# Side-chain changes in a minibinder against an Enterococcus DUF3958 protein

A binder at this site on the Enterococcus DUF3958 family protein faced a long, mostly helical surface on which aromatic and aliphatic side chains lay among charged and polar ones. The chemical problem was to cover the nonpolar groups without stripping water from polar groups that had no other partner. The starting design was a 63-residue minibinder that presented two helices to the site. All structures and binding effects described here were computed rather than measured.

Target sequence: MTENIADKELELNGQLRLINEQREENYTSLRKLDESERFIQDVYAMEQHFLTDLSEVFHTSDSAQFLHDSEQEHRECKHRSFTQLEEQFEALQQEKLTLVEKENDLLDERSTMLQRKDAADEY

Starting binder sequence: MDKYIKRALKRLKKFGKELEDLIDELAEKGLINDEDVKKALKALKKYDEQVKKIERKDKKRKK

Computed backbone of the complex, before any changes:
């Protein structure tokens, strides 16, 4: 009787420990993604500043077309990069919600098991 | 995460090479004068230095 409850409690506590580790990894991934986003913002800000500096040098129609094409590519790459970062952020946030739900389910299961143990001990 | 940063750095280096090739082509065709070539090469050198600084920051961040 108590042996089966003790085995189940040990199993649930092990699963809760695993979920806690996964939640810590998820938090670290979210923080690293935020750091990468700021880093990439700096990269594109530096590129924009460089393109502005070049616009003061290039005056002919051929160089102006190169700058126009380069500025368009800059905008397109910037948009694509931040769209991909947004998608990763959304995926990590959904993972966070899933881990919270799993943790709550395990906590509910443990609570129910402990209530059954208390009832059995009364007899 | 590191994949997006590596891609961005690779793009910056490729852009620097493409710009150098364009400056050489425009100078050979006589479409920019020597003073503008000099200014463009100075700006490119500064750009390359900034790309290297970003690369060093990225390596420190990974550790």
């Amino acid at each position: 009787m108590t042996e089966n409850i003790a085995d189940k409690e040990l199993e649930l506590n092990g699963q809760l420990r695993l979920i806690n580790e996964q939640r810590e990894e998820n938090y670290t991934s979210l923080r690293k993604l935020d750091e990468s986003e700021r880093f990439i913002q700096d990269v594109y800000a530096m590129e924009q500043h460089f393109l502005t500096d070049l616009s003061e040098v290039f005056h002919t129609s051929d160089s102006a077309q190169f700058l126009h094409d380069s500025e368009q590519e800059h905008r397109e790459c910037k948009h694509r990069s931040f769209t991909q970062l947004e998608e990763q952020f959304e995926a990590l946030q959904q993972e966070k919600l899933t881990l919270v739900e799993k943790e709550n389910d395990l906590l509910d299961e443990r609570s129910t098991m402990l209530q059954r143990k208390d009832a059995a001990d009364e007899y | 995460m590191d994949k997006y940063i590596k891609r961005a750095l690779k793009r910056l280096k490729k852009f620097g090479k493409e710009l150098e090739d364009l400056i050489d082509e425009l100078a050979e065709k006589g479409l920019i004068n020597d003073e503008d070539v000099k200014k463009a090469l100075k700006a490119l050198k500064k750009y390359d230095e900034q790309v290297k600084k970003i690369e060093r920051k990225d390596k420190k961040r990974k550790k």

Each trial mutated the best design so far, called the baseline, and was compared with it. Target residues are labelled as such, and all others belong to the binder.

## Trial 1: D36L

D36, in helix 2, rested against target V57. The predicted effect of D36L on binding was negative, and the baseline was kept. The variant could not be placed reliably on the target, so contacts offered no explanation.

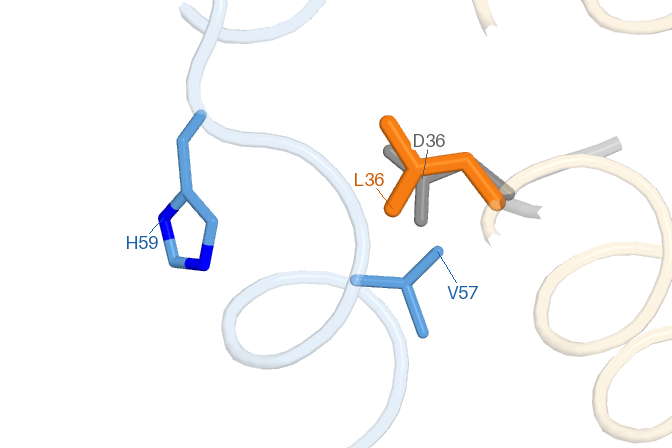
D36L near target V57 and H59, with the old side chain gray, the new one orange and target residues blue. The close-ups each come from a single predicted structure, whose polar contacts are dashed; only those that persist from model to model count as bonds in the text.

## Trial 2: L26F

L26, in helix 1, grazed target D62 and S63. According to the model, L26F likely had no effect on binding, and it was not adopted. The ring met both residues more fully, while A40 lost target F58. Covering this polar patch with hydrocarbon probably offered little reward.

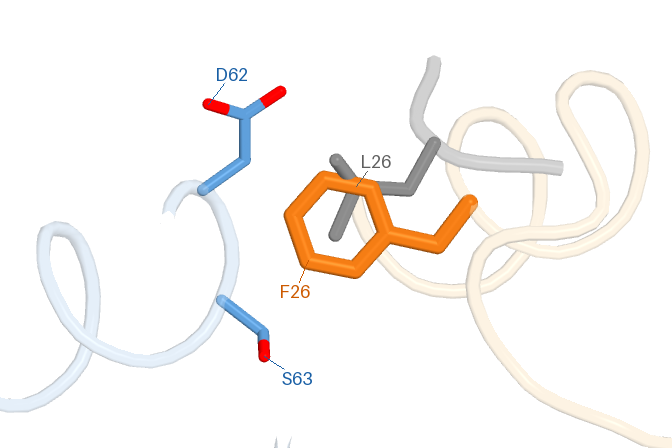
L26F beside target D62 and S63.

## Trial 3: L31Q

L31, in the connecting loop, only brushed target T60 and D62. The computed binding call for L31Q was no change, and leucine stayed. Glutamine remained equally peripheral, which may explain the tolerance. Elsewhere, R11 reached target E73 and A40 lost target F58.

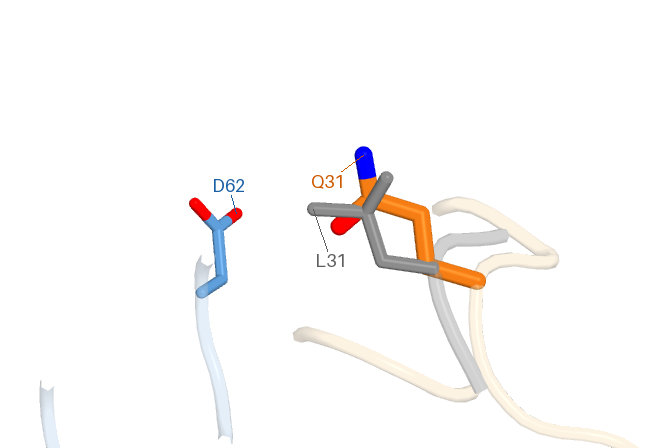
L31Q near target D62.

## Trial 4: I32M and D58F

Loop residue I32 had no consistent target partner, while D58 in helix 2 lay against target F39. The modelled effect of the pair on binding was positive, and both entered the baseline.

M32 reached target F58, which A40 no longer touched. Binder F58 kept the contact with target F39, and R61 formed a salt bridge with target E35. Methionine's longer reach or the exchange of a charge for a ring beside an aromatic partner could have helped, but neither was tested alone.

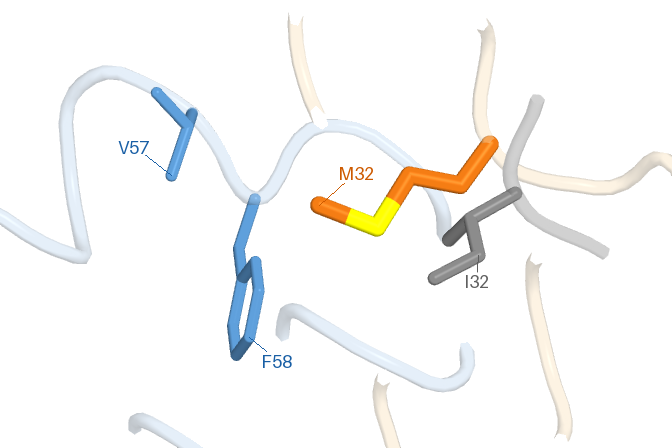
I32M beside target V57 and F58.

## Trial 5: L44V

L44, in helix 2, made marginal contact with target F50. The model suggested that L44V likely left binding unchanged, and the baseline stood. Valine settled against the ring despite being smaller, but apparently added little.

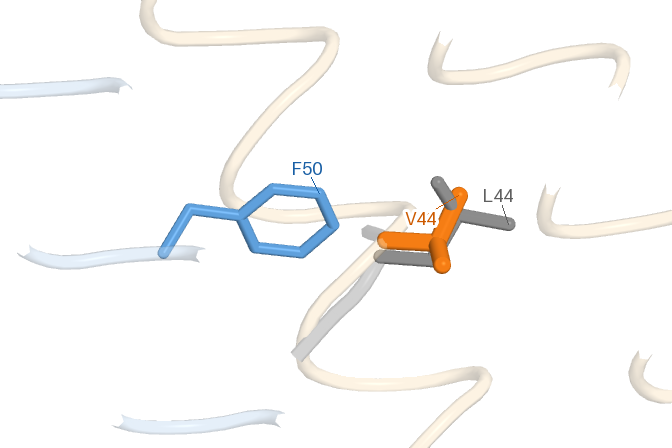
L44V beside target F50.

## Trial 6: I54H

I54, in helix 2, touched target V43. The predicted binding call for I54H was a large gain, and the variant became the baseline.

Histidine contacted target F39, V43 and M46. L9 took over from L12 at target V43, A43 reached target F50, and V51 reached target M46, while M1 lost target Q88. A flat, partly polar ring may have suited this nonpolar patch bordering target D42. Isoleucine had touched the same residues in the starting design, however, so contacts only partly explained the gain.

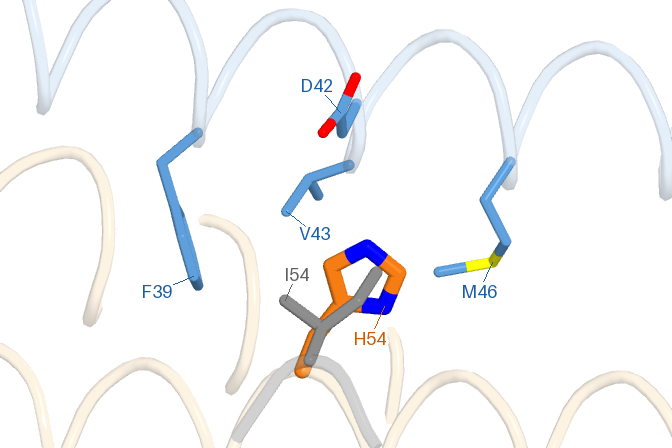
I54H among target F39, D42, V43 and M46.

## Trial 7: L22A and D36N

L22 in helix 1 lay against target F58 and F66, and D36 against target V57. The computed effect of these mutations on binding was negative, and neither was kept.

N36 still met target V57, but A22 had no lasting contact. M1 lost target Q84, Y4 lost its hydrogen bond to that residue, and L9 lost target V43. Uncovering the aromatic pair was a plausible cause, although removing the charge at position 36 may also have mattered.

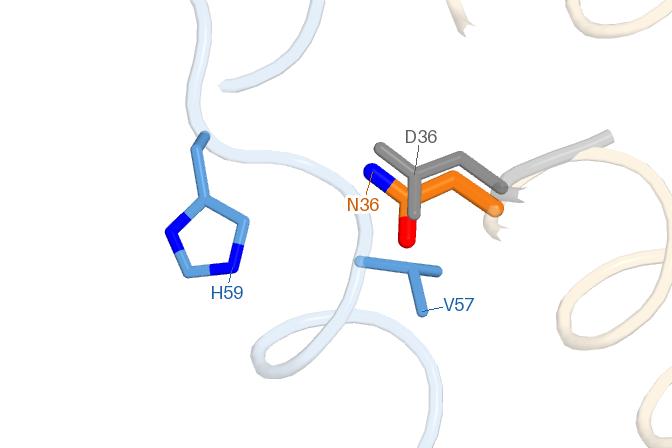
D36N near target V57 and H59.

## Trial 8: F15L

F15, in helix 1, spanned target F50, L51, L54, F66 and S70. By the model's account, F15L likely made no difference to binding, and phenylalanine stayed. Leucine retained only target F66, which E18 also reached, while M1 lost target L33 and Y47 lost target M46. The contacts did not explain why this thinner packing was tolerated.

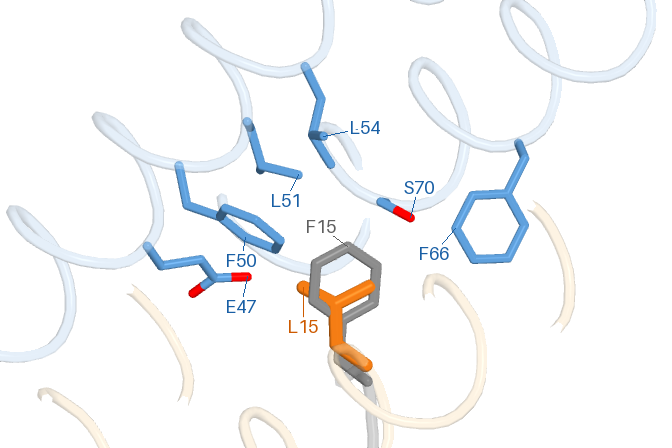
F15L among target E47, F50, L51, L54, F66 and S70.

## Trial 9: K53G

K53, in helix 2, had no persistent contact with the target. The modelled binding call for K53G was no change, and the baseline was retained. Glycine also made no lasting contact. It generally destabilizes helices, but any such cost was not apparent at this position outside the interface.

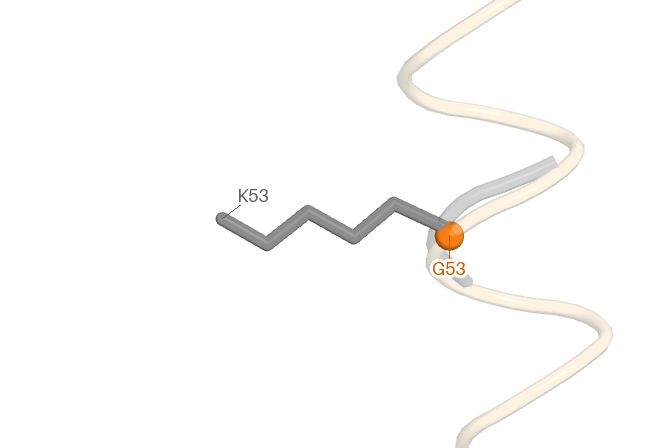
K53G, with no target residue close enough to draw.

## Trial 10: Y4K, A43W and Q50V

Y4 in helix 1 touched and hydrogen-bonded to target Q84. In helix 2, A43 met target F50 and Q50 met target M46. The predicted effect of the combination on binding was strongly negative, and it was discarded.

No dependable binding arrangement emerged. Tryptophan may have been too bulky for a space that held alanine, but its effect could not be separated from those of the other mutations.

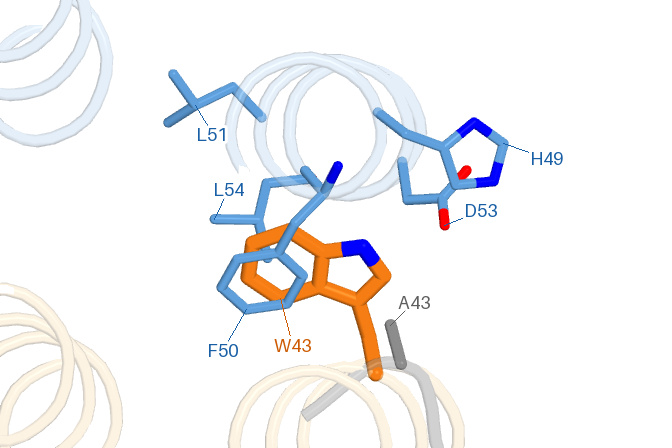
A43W, with the variant laid onto the earlier pose, near target H49, F50, L51, D53 and L54.

## Trial 11: V51E

V51, in helix 2, sat against target M46. According to the model, V51E likely diminished binding greatly, and valine was retained.

Glutamate scarcely reached target M46. M1 lost target I40 and Q84, and L9 lost target V43. A new salt bridge from R11 to target E73 and L12 contacts with target V43 and M46 did not compensate. The likely penalty was partial dehydration of a carboxylate beside a nonpolar surface.

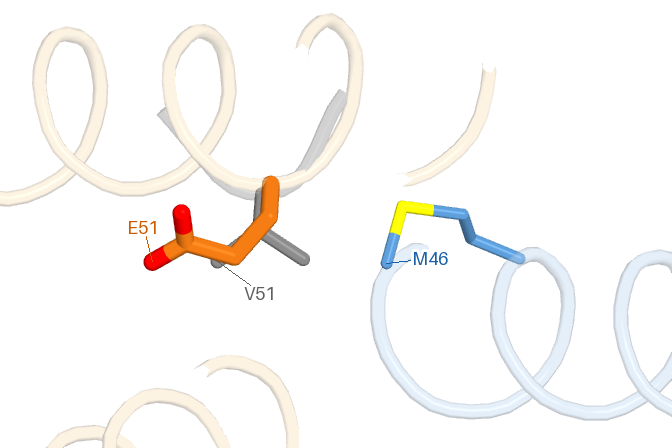
V51E beside target M46.

## Trial 12: M1Q

The N-terminal M1 touched target L33, S36, I40, Q84 and L85. The computed binding call for M1Q was no change, and methionine stayed. Glutamine only skimmed target Q88, and Y4 lost its hydrogen bond to target Q84. A new hydrogen bond from D2 to target S36 and a Y4 contact with target L85 may have offset these losses.

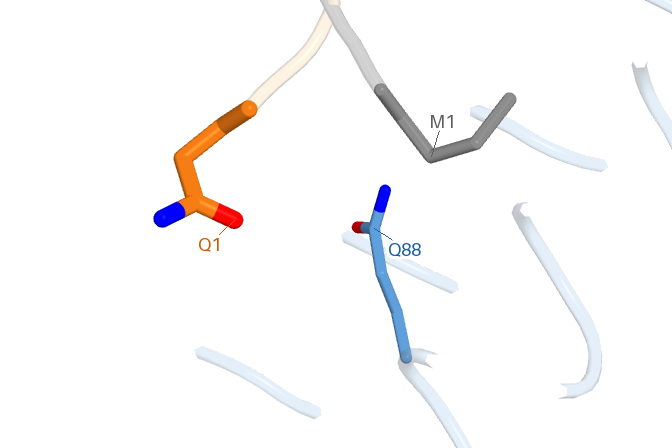
M1Q near target Q88, with the old binder laid onto the new pose.

## Trial 13: Y4V, L44V and R61M

Y4 touched and hydrogen-bonded to target Q84, L44 grazed target F50, and R61, late in helix 2, hydrogen-bonded to target S36. The modelled effect of the three mutations on binding was positive, and all joined the baseline.

V4 nestled against target S81, Q84 and L85, V44 against target F50, and M61 against target E35 and F39. R7 now hydrogen-bonded to target Q84. M1 traded target I40, Q84 and L85 for target K32 and a backbone hydrogen bond to target Q88. L44V alone had been neutral on an earlier baseline, which pointed tentatively to better packing near the binder's termini.

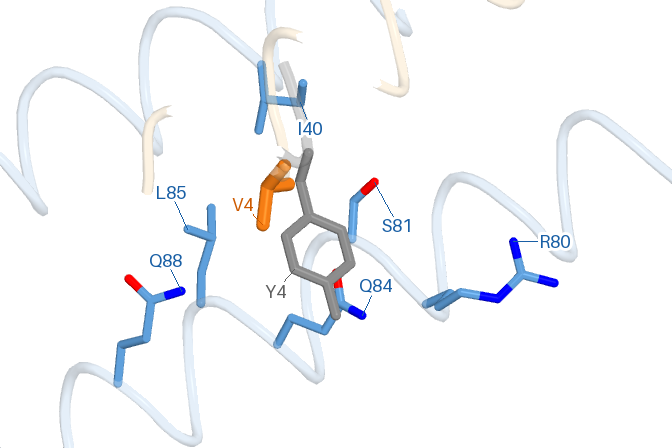
Y4V among target I40, R80, S81, Q84, L85 and Q88.

## Trial 14: L12V

L12, in helix 1, contacted target V43 and E47. The model indicated that L12V likely had no effect on binding, and it was not carried forward. Valine kept both partners and added target M46. A8, Y47 and V51 gained target I40, E47 and M46, respectively. These changes perhaps reflected rearranged packing rather than a tighter fit.

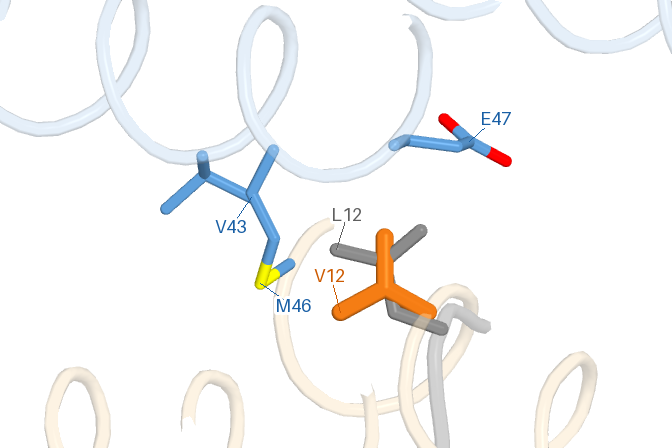
L12V beside target V43, M46 and E47.

## Trial 15: L31Y, M32Y and V44W

L31 brushed target T60, M32 covered target V57 and F58, and V44 met target F50. The predicted binding call for this set was a large loss, and the baseline stood.

Y32 kept target F58 and hydrogen-bonded to target S63, but Y31 and W44 only grazed target D62 and F50, respectively. L22 and I23 both lost target F58. The added bulk may have disturbed packing between the binder's helices, though no single mutation could be blamed.

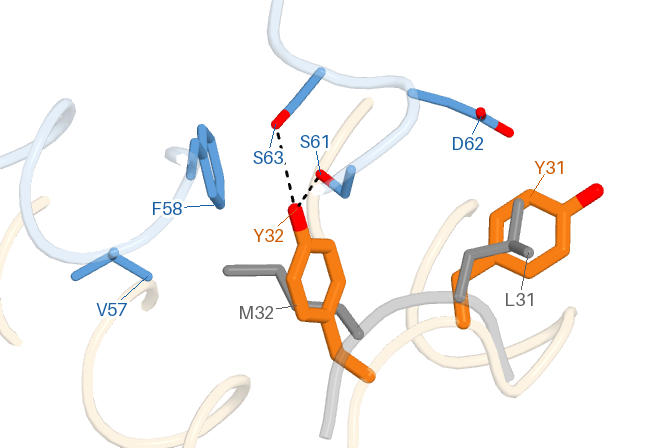
M32Y and L31Y near target V57, F58, S61, D62 and S63.

## Trial 16: H54Y

H54 lay against target F39, V43 and M46. The computed effect of H54Y on binding was neutral, and histidine remained. Tyrosine preserved these contacts and added target D42, suggesting that the site favored a flat ring with a polar group rather than histidine specifically.

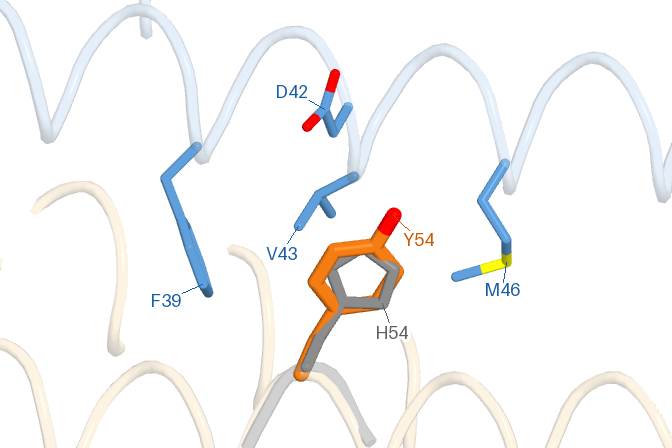
H54Y among target F39, D42, V43 and M46.

## Trial 17: A8L and Y47H

A8 in helix 1 lightly touched target I40 and Y44, while Y47 in helix 2 covered target M46 and F50. In the model, the pair likely left binding unchanged, and neither was adopted.

L8 reached target V43 and Y44, whereas H47 kept only target F50. Near the N terminus, M1 shifted partners, I5 gained target I40 and V4 lost target Q84. Opposing effects may have cancelled, or both mutations may have mattered little.

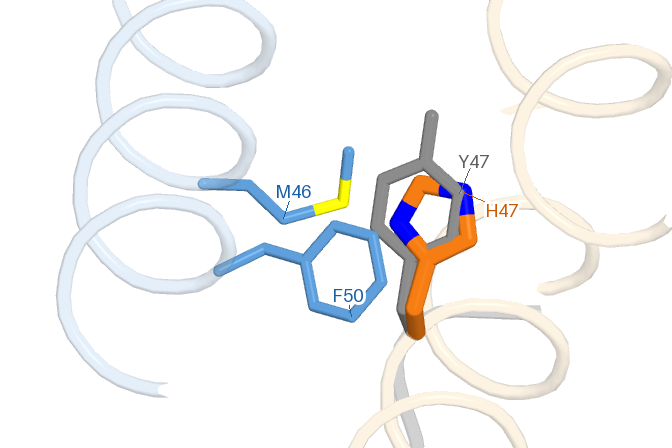
Y47H beside target M46 and F50.

## The final design and the target's preferences

The best design came from trial 13 and carried Y4V, I32M, L44V, I54H, D58F and R61M. It was predicted to bind far better than the start, with a confidently modelled interface.

Final binder sequence: MDKVIKRALKRLKKFGKELEDLIDELAEKGLMNDEDVKKALKAVKKYDEQVKKHERKFKKMKK

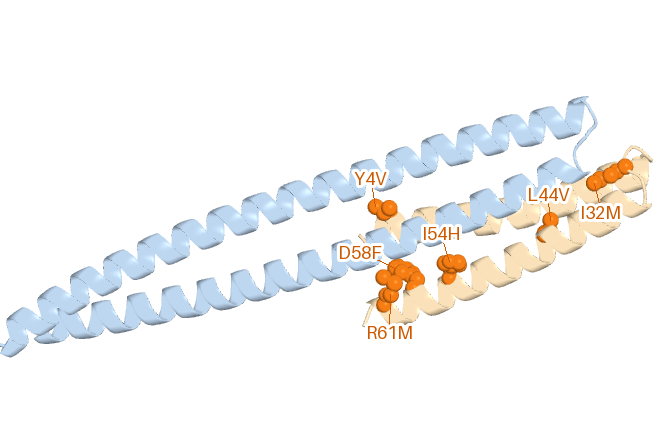
The final complex, with the target pale blue, the binder pale orange and side chains that differ from the start as orange spheres.

The predictions favored an extended, largely nonpolar binding face. At one end, F15, L19, L22, I23 and M32 covered the patch around target F50, F58 and F66, with A43, V44 and Y47 also meeting target F50. Toward the other, I5, L9, H54, F58 and M61 surrounded target F39, while a compact V4 met target L85. Polar links ran from R11 to target E47 and from R7 to target Q84, although neither binder residue was varied.

The clearest single-position preferences were a histidine or tyrosine ring at 54, nonpolar valine over glutamate at 51, and aspartate over leucine at 36. Combined mutations argued less directly against shortening L22 or introducing bulky aromatics at 43, 44 and the connecting loop. Extra contacts alone often brought no predicted benefit. The model favored side chains whose shape and polarity matched the surface, and it particularly disfavored a negative charge facing target M46.